# Fitting a minibinder to a Bradyrhizobium E2/UBC protein

How do you grip a surface that is partly greasy and partly polar? This site, on an E2/UBC family protein from Bradyrhizobium, mixes tryptophans and a cysteine with amides, charged side chains and exposed loop backbone. A binder must cover the nonpolar parts while repaying the polar groups for the water they lose. Ours has 87 residues and approaches with two helices.

Target sequence: MTPHIQAQFEALKRDHPQAQMQPGPGGVVITIPNVRLEPSGKWNRPSTTVRIVAPAAYPQARPDCFWVDADVRLASGGLPQNAQPNNQLGENLLWFSWHVSKWNPNVDTLHTYLRVVLDRLRQGV

Starting binder: NPESEEIDYQIKNLENMEEFFRDRLEETKEKIQEAEKKMKESKEGSKENEKYKKLYEGFKEDYKTLQSFLDIVENSLEKYREKKAAQ

Co-folded model of the target and the binder:
Amino acid sequence: MTPHIQAQFEALKRDHPQAQMQPGPGGVVITIPNVRLEPSGKWNRPSTTVRIVAPAAYPQARPDCFWVDADVRLASGGLPQNAQPNNQLGENLLWFSWHVSKWNPNVDTLHTYLRVVLDRLRQGV
Amino acid sequence: NPESEEIDYQIKNLENMEEFFRDRLEETKEKIQEAEKKMKESKEGSKENEKYKKLYEGFKEDYKTLQSFLDIVENSLEKYREKKAAQ
Repeated sequence: MTPHIQAQFEALKRDHPQAQMQPGPGGVVITIPNVRLEPSGKWNRPSTTVRIVAPAAYPQARPDCFWVDADVRLASGGLPQNAQPNNQLGENLLWFSWHVSKWNPNVDTLHTYLRVVLDRLRQGV
Repeated sequence: NPESEEIDYQIKNLENMEEFFRDRLEETKEKIQEAEKKMKESKEGSKENEKYKKLYEGFKEDYKTLQSFLDIVENSLEKYREKKAAQ
């Protein structure tokens, strides 16, 4: 892992002290346990582990996807938008493709991307 | 019919994911080309040349990753479209 990714991960850990980082498929995998699924009542469970991947050309290449626990569903039991069951990270997960409309490698970080992920999950769709 | 609605939903969801990864592949291809150009324009051994060599190799690796994601989506789409056609 590069010093750049390492420094950004340490900043992320200030808000998420149990976060872990390791090499994996697609680059560097960051695992954030116990992320709340808000708002209450839109999801079938109160929390999930979230995984994001820093790609090989990070930060010039932005993260594009995130993964949550395999059994996460909308409260209705339906799959969320742009989500598909998937095992490409080595375990069964729910895989989201989620487009970040703007990415500035001089400003955006693993932590700003995680906030995009949390904002997507808060839509509850 | 809930099963038929689920199949239709999955197809639409996967089509959205397919479009997403196709767009990202095209963008990454452009980044590869840009990095290659910068690498050729810079002096061998310079800090600039080393920077663009690393970006070139990184974007090439990212292209392979995105292609594998697209392949997964395409395979899933084929399976759901077969299920739909069998109804």

Every structure and outcome here is computed, with each mutant's effect inferred from its predicted interface rather than measured. Mutations are always in the binder, and each mutant is compared with the template, the best design so far.

## 1. F20E+F59V

Problem: Might F20E+F59V be expected to bind the target more poorly?

Solution: Yes, much poorer binding is expected, so the template stays. On helix 1, F20 covers the target's D64, S97, W98 and H99; glutamate keeps only H99 and adds a hydrogen bond to N82. On helix 2, F59 rests against the target's A57, Q60 and A61, whereas valine just grazes A57. Lost packing at either position could be responsible.

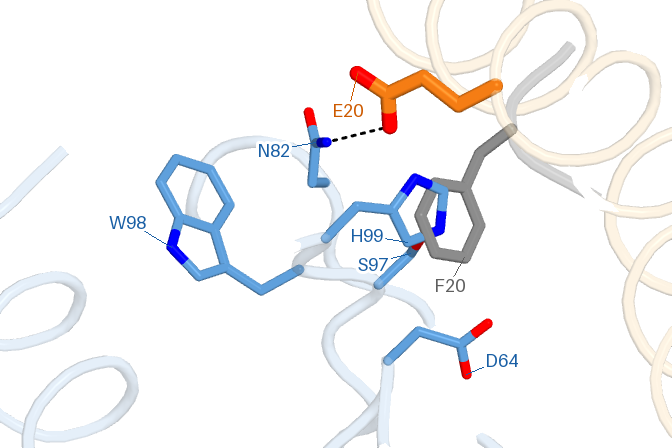
F20E near the target's D64, N82, S97, W98 and H99, with the old side chain gray, the new one orange and target residues blue. Here and below, any dashes link polar atoms that lie close in one sampled model; the text counts only contacts that most of the models share.

## 2. N13L+I72L

Problem: Judge N13L+I72L: does predicted binding drop?

Solution: Yes, it drops, and neither mutation is kept. N13, on helix 1, hydrogen-bonds to the target backbone at N82 and A83. Leucine cannot, and leans on Q84 instead. L72 meets the target's Q88 as isoleucine does, but the binder's L14 and F21 lose packing, suggesting a shifted fit.

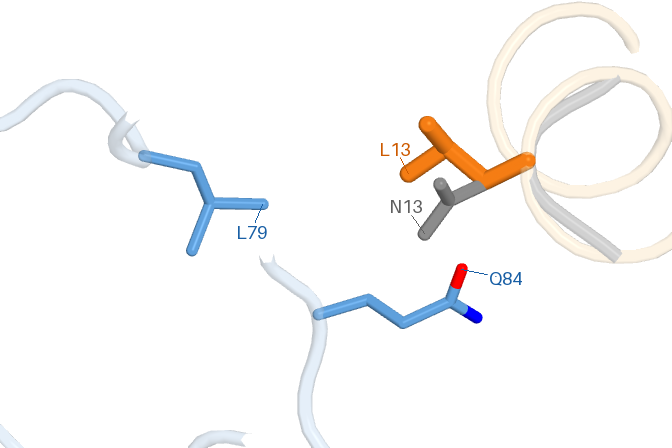
N13L near the target's L79 and Q84, with the old binder overlaid on the new pose.

## 3. E27A+F59L

Problem: Is E27A+F59L a weaker or stronger partner in the model?

Solution: Apparently neither, so the template stands. Alanine gives up the salt bridge to the target's R62, and leucine holds only A57 of the target's loop. The binder's K31 gains a hydrogen bond to the target's Q60 backbone, which may compensate.

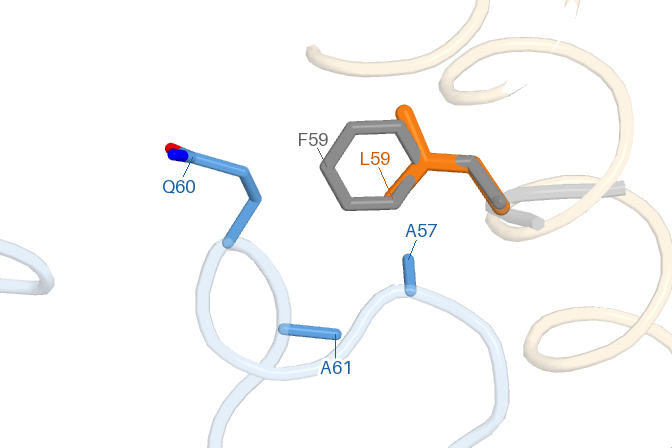
F59L beside the target's A57, Q60 and A61.

## 4. F69Q+S76V

Problem: Does F69Q+S76V weaken or strengthen predicted binding?

Solution: It strengthens it, and this mutant becomes the template. F69, on helix 2, lies against the target's C65, W67, Q88 and W95. Glutamine keeps the W95 contact and hydrogen-bonds to Q88, so an amide may suit this partly polar spot better than a ring. Position 76 only brushes the target's Q84 either way, though valine could still contribute.

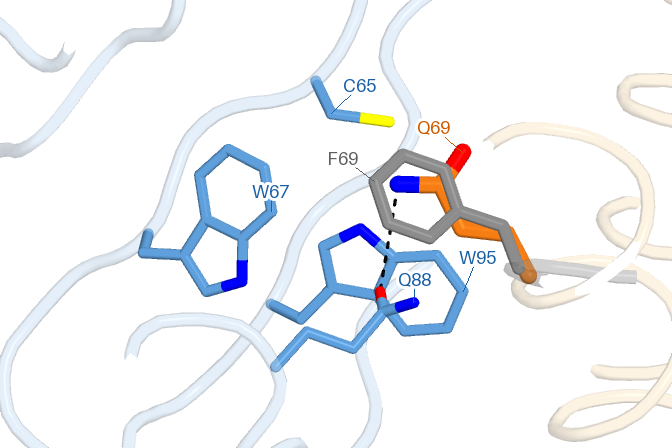
F69Q among the target's C65, W67, Q88 and W95.

## 5. F20P+R24K

Problem: Is F20P+R24K bad news for predicted binding?

Solution: Yes, binding suffers in the model, and both are dropped. P20 touches only the target's H99, and proline tends to distort a helix. One turn along, K24 loses arginine's salt bridge to the target's D64 while leaving a positive charge near R62, plausibly keeping the repulsion without the reward.

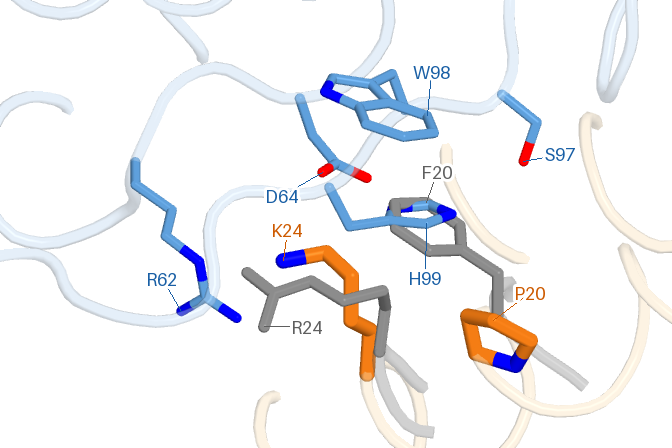
F20P and R24K near the target's R62, D64, S97, W98 and H99.

## 6. E61M+Q69I

Problem: Might E61M+Q69I be expected to bind more poorly?

Solution: Yes, far more poorly; the template is unchanged. M61 rests on the target's A56, just as glutamate does. I69 still touches the target's W95 but cannot hydrogen-bond to Q88. The binder's Y9 and N13 also lose hydrogen bonds, so the disturbance seems to reach helix 1.

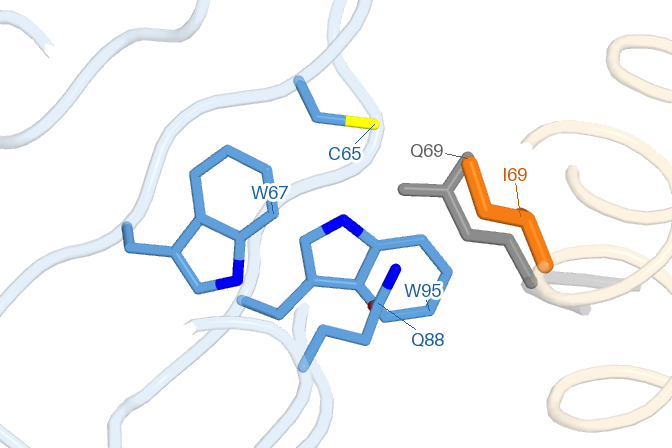
Q69I among the target's C65, W67, Q88 and W95.

## 7. F20R+D62E

Problem: Judge F20R+D62E: does predicted binding drop?

Solution: Yes, steeply, so neither is retained. The binder's D62, on helix 2, packs against the target's P55 and A56 and hydrogen-bonds to the backbone of A56 and A57. Glutamate has the same charge but loses these contacts, probably because it is too long. R20 also covers less than phenylalanine, keeping the target's W98 and H99.

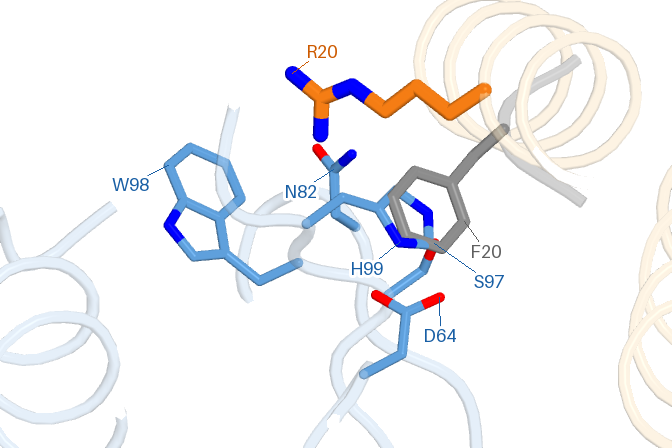
F20R near the target's D64, N82, S97, W98 and H99.

## 8. N13G+F20N

Problem: Is N13G+F20N a weaker or stronger partner in the model?

Solution: Apparently neither, and the template remains. G13 gives up asparagine's hydrogen bonds to the target backbone. N20 hydrogen-bonds to the target's D64 and touches H99, perhaps offsetting the lost ring. Neither N13 nor F20 looks indispensable, so mutant 2 may reflect more than missing hydrogen bonds.

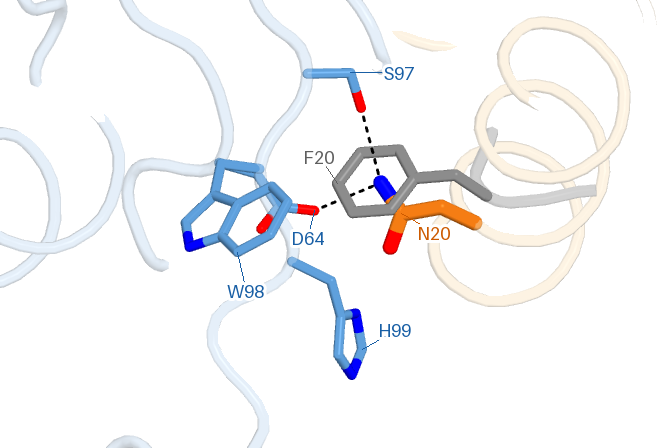
F20N beside the target's D64, S97, W98 and H99.

## 9. F59T+D62E

Problem: Does F59T+D62E weaken or strengthen predicted binding?

Solution: It weakens it greatly, and both are discarded. T59 makes no lasting contact, while E62 touches the target's P55 without aspartate's backbone hydrogen bonds. Helix 2 appears to lose two holds on the same loop.

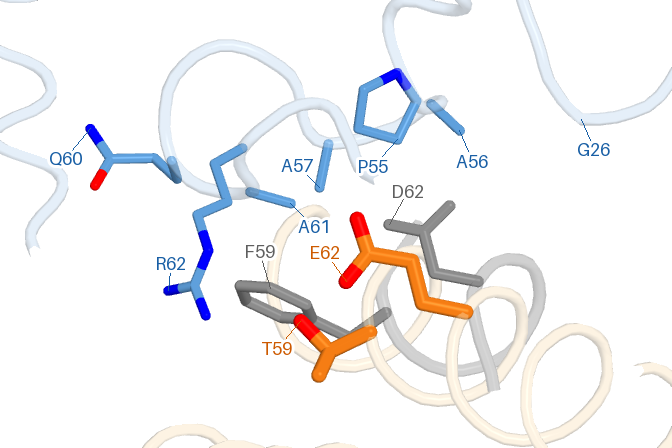
F59T and D62E near the target's G26, P55, A56, A57, Q60, A61 and R62.

## 10. G58Y+D62L

Problem: Is G58Y+D62L bad news for predicted binding?

Solution: Yes, very bad news; we keep the template. Where glycine hardly reaches the target, Y58 packs against its P55, A57 and A61. L62, however, has no polar atoms to offer and loses steady contact. The added packing seems unable to replace aspartate's hydrogen bonds, or the ring may itself crowd the loop.

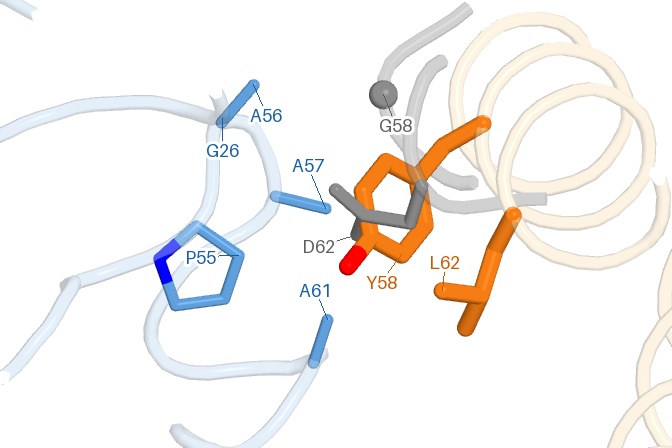
G58Y and D62L near the target's G26, P55, A56, A57 and A61.

## 11. L14R+S68L

Problem: Might L14R+S68L be expected to bind more poorly?

Solution: Yes, poorer binding is expected, so neither carries forward. R14 trades packing on the target's Q84 for hydrogen bonds to Q84 and the A83 backbone. L68 makes the opposite trade at the target's Q88. The binder's Y9 and Q10 also lose hydrogen bonds, which may cancel arginine's gains.

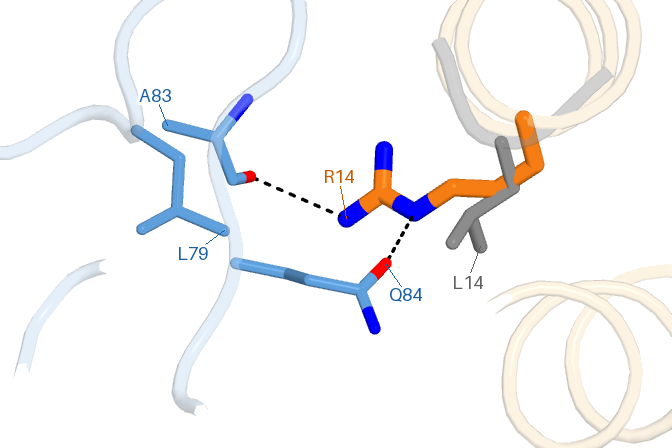
L14R beside the target's L79, A83 and Q84.

## 12. N16Q+L55P

Problem: Judge N16Q+L55P: does predicted binding drop?

Solution: Yes, sharply, and the template stays. Position 16 scarcely meets the target's N82 with either amide. Proline at binder position 55 gives up most of leucine's contact with the target's Q60. It may also bend helix 2 near F59 and D62, making it the likelier cause.

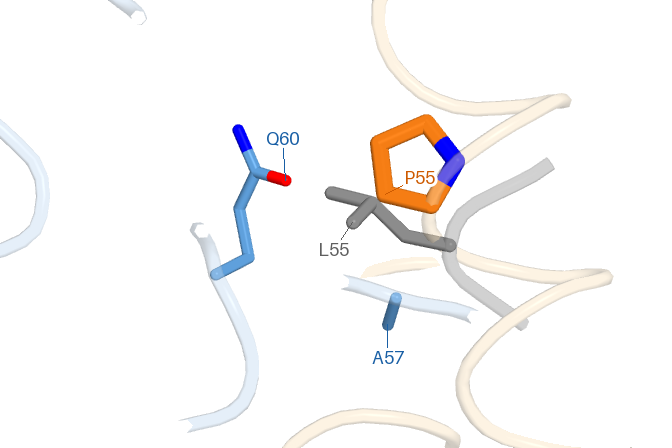
L55P beside the target's A57 and Q60.

## 13. Y9I+E61W

Problem: Is Y9I+E61W a weaker or stronger partner in the model?

Solution: Weaker, it appears, so both are set aside. Y9, early in helix 1, hydrogen-bonds to the target backbone at L79 and Q81. Isoleucine, seemingly too short, makes no steady contact. W61 adds bulk but still meets only the target's A56.

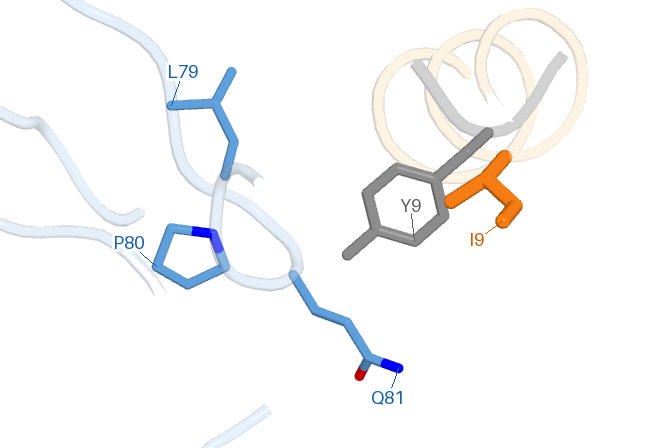
Y9I near the target's L79, P80 and Q81.

## 14. F20W+D62P

Problem: Does F20W+D62P weaken or strengthen predicted binding?

Solution: It weakens it severely, and neither is adopted. The model cannot place this binder reliably, so the new contacts are unknown. Proline removes aspartate's carboxylate and could kink helix 2, while tryptophan might crowd the space F20 fills.

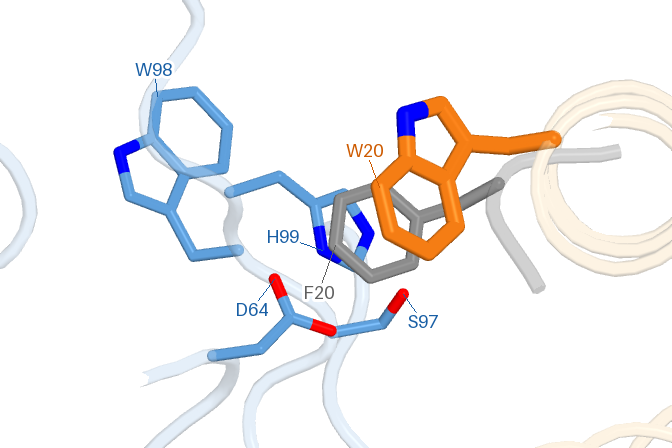
F20W with the target's D64, S97, W98 and H99.

## 15. Y9W+R24M

Problem: Is Y9W+R24M bad news for predicted binding?

Solution: No, good news: predicted binding rises, and this mutant becomes the template. W9 replaces tyrosine's hydrogen bonds with packing across the target's L79, P80 and Q81, a stretch that may suit a broad ring. M24 sacrifices the salt bridge but lies against the target's R62 and D64 with no charge to repel R62. Either mutation, or both, could account for the gain.

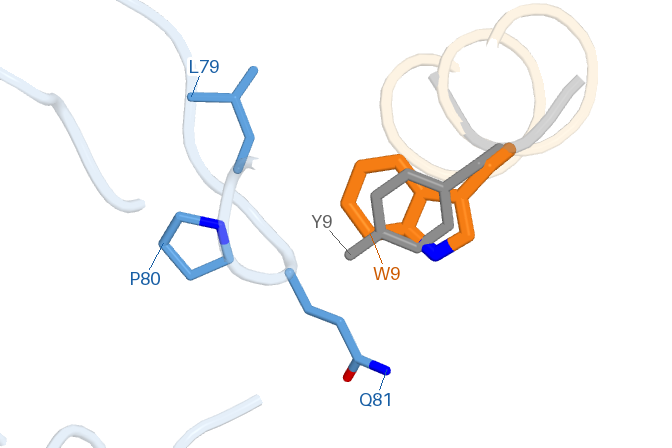
Y9W beside the target's L79, P80 and Q81.

## 16. M24W+Q69T

Problem: Might M24W+Q69T be expected to bind more poorly?

Solution: Yes, much more poorly, so the template holds. W24 still touches the target's R62 and D64. T69 keeps the W95 contact and Q88 hydrogen bond, losing only packing on Q88. These local changes hardly explain the drop. The binder's W9 slips off the target's L79 and P80, hinting that the bulkier ring or shorter threonine unsettles the fit.

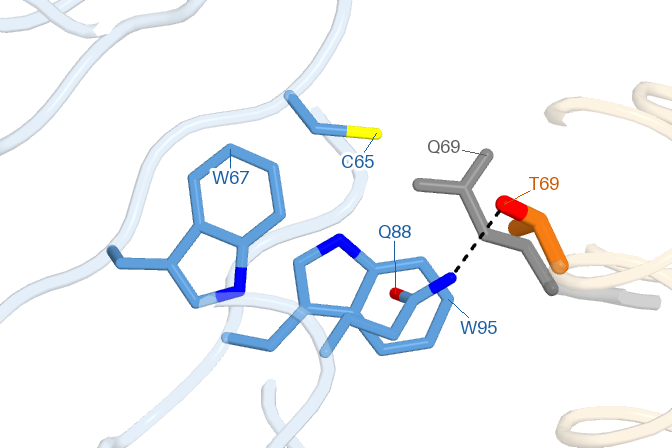
Q69T among the target's C65, W67, Q88 and W95.

## What this target wants

The best design is mutant 15, carrying Y9W+R24M+F69Q+S76V. It has a confidently modelled interface and is predicted to bind far better than the starting binder.

Final binder: NPESEEIDWQIKNLENMEEFFRDMLEETKEKIQEAEKKMKESKEGSKENEKYKKLYEGFKEDYKTLQSQLDIVENVLEKYREKKAAQ

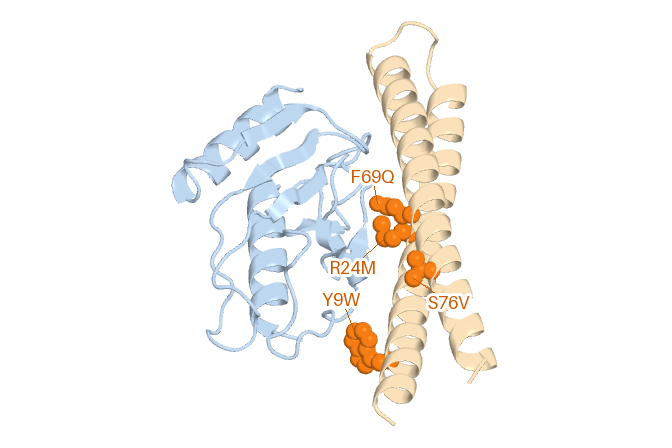
The final complex, with the target pale blue, the binder pale orange and side chains that differ from the start as orange spheres.

Mutations come in pairs throughout, so preferences at single positions are inferences.

On helix 1, the predictions favor a large aromatic at 9 against the target's L79 to Q81, and a flexible, uncharged side chain at 24 beside its R62 and D64. The binder's M17 and F21, never varied, supply nonpolar cover for the target's W95. F20 packs broadly, although asparagine is tolerated there alongside N13G. E27's salt bridge appears dispensable.

On helix 2, they favor aspartate at 62, reaching the target backbone at A56 and A57; every mutant that replaces it fares far worse. Nearby, they favor leucine at 55 and phenylalanine or leucine at 59. At 69, glutamine is preferred, offering both packing on the target's W95 and a hydrogen bond to Q88.

The predictions argue against proline in these helices, short branched side chains at 9, 59 or 69, lysine or tryptophan at 24, and large nonpolar replacements for E61. Above all, they favor keeping the binder's hold on the target loop from P55 to A61.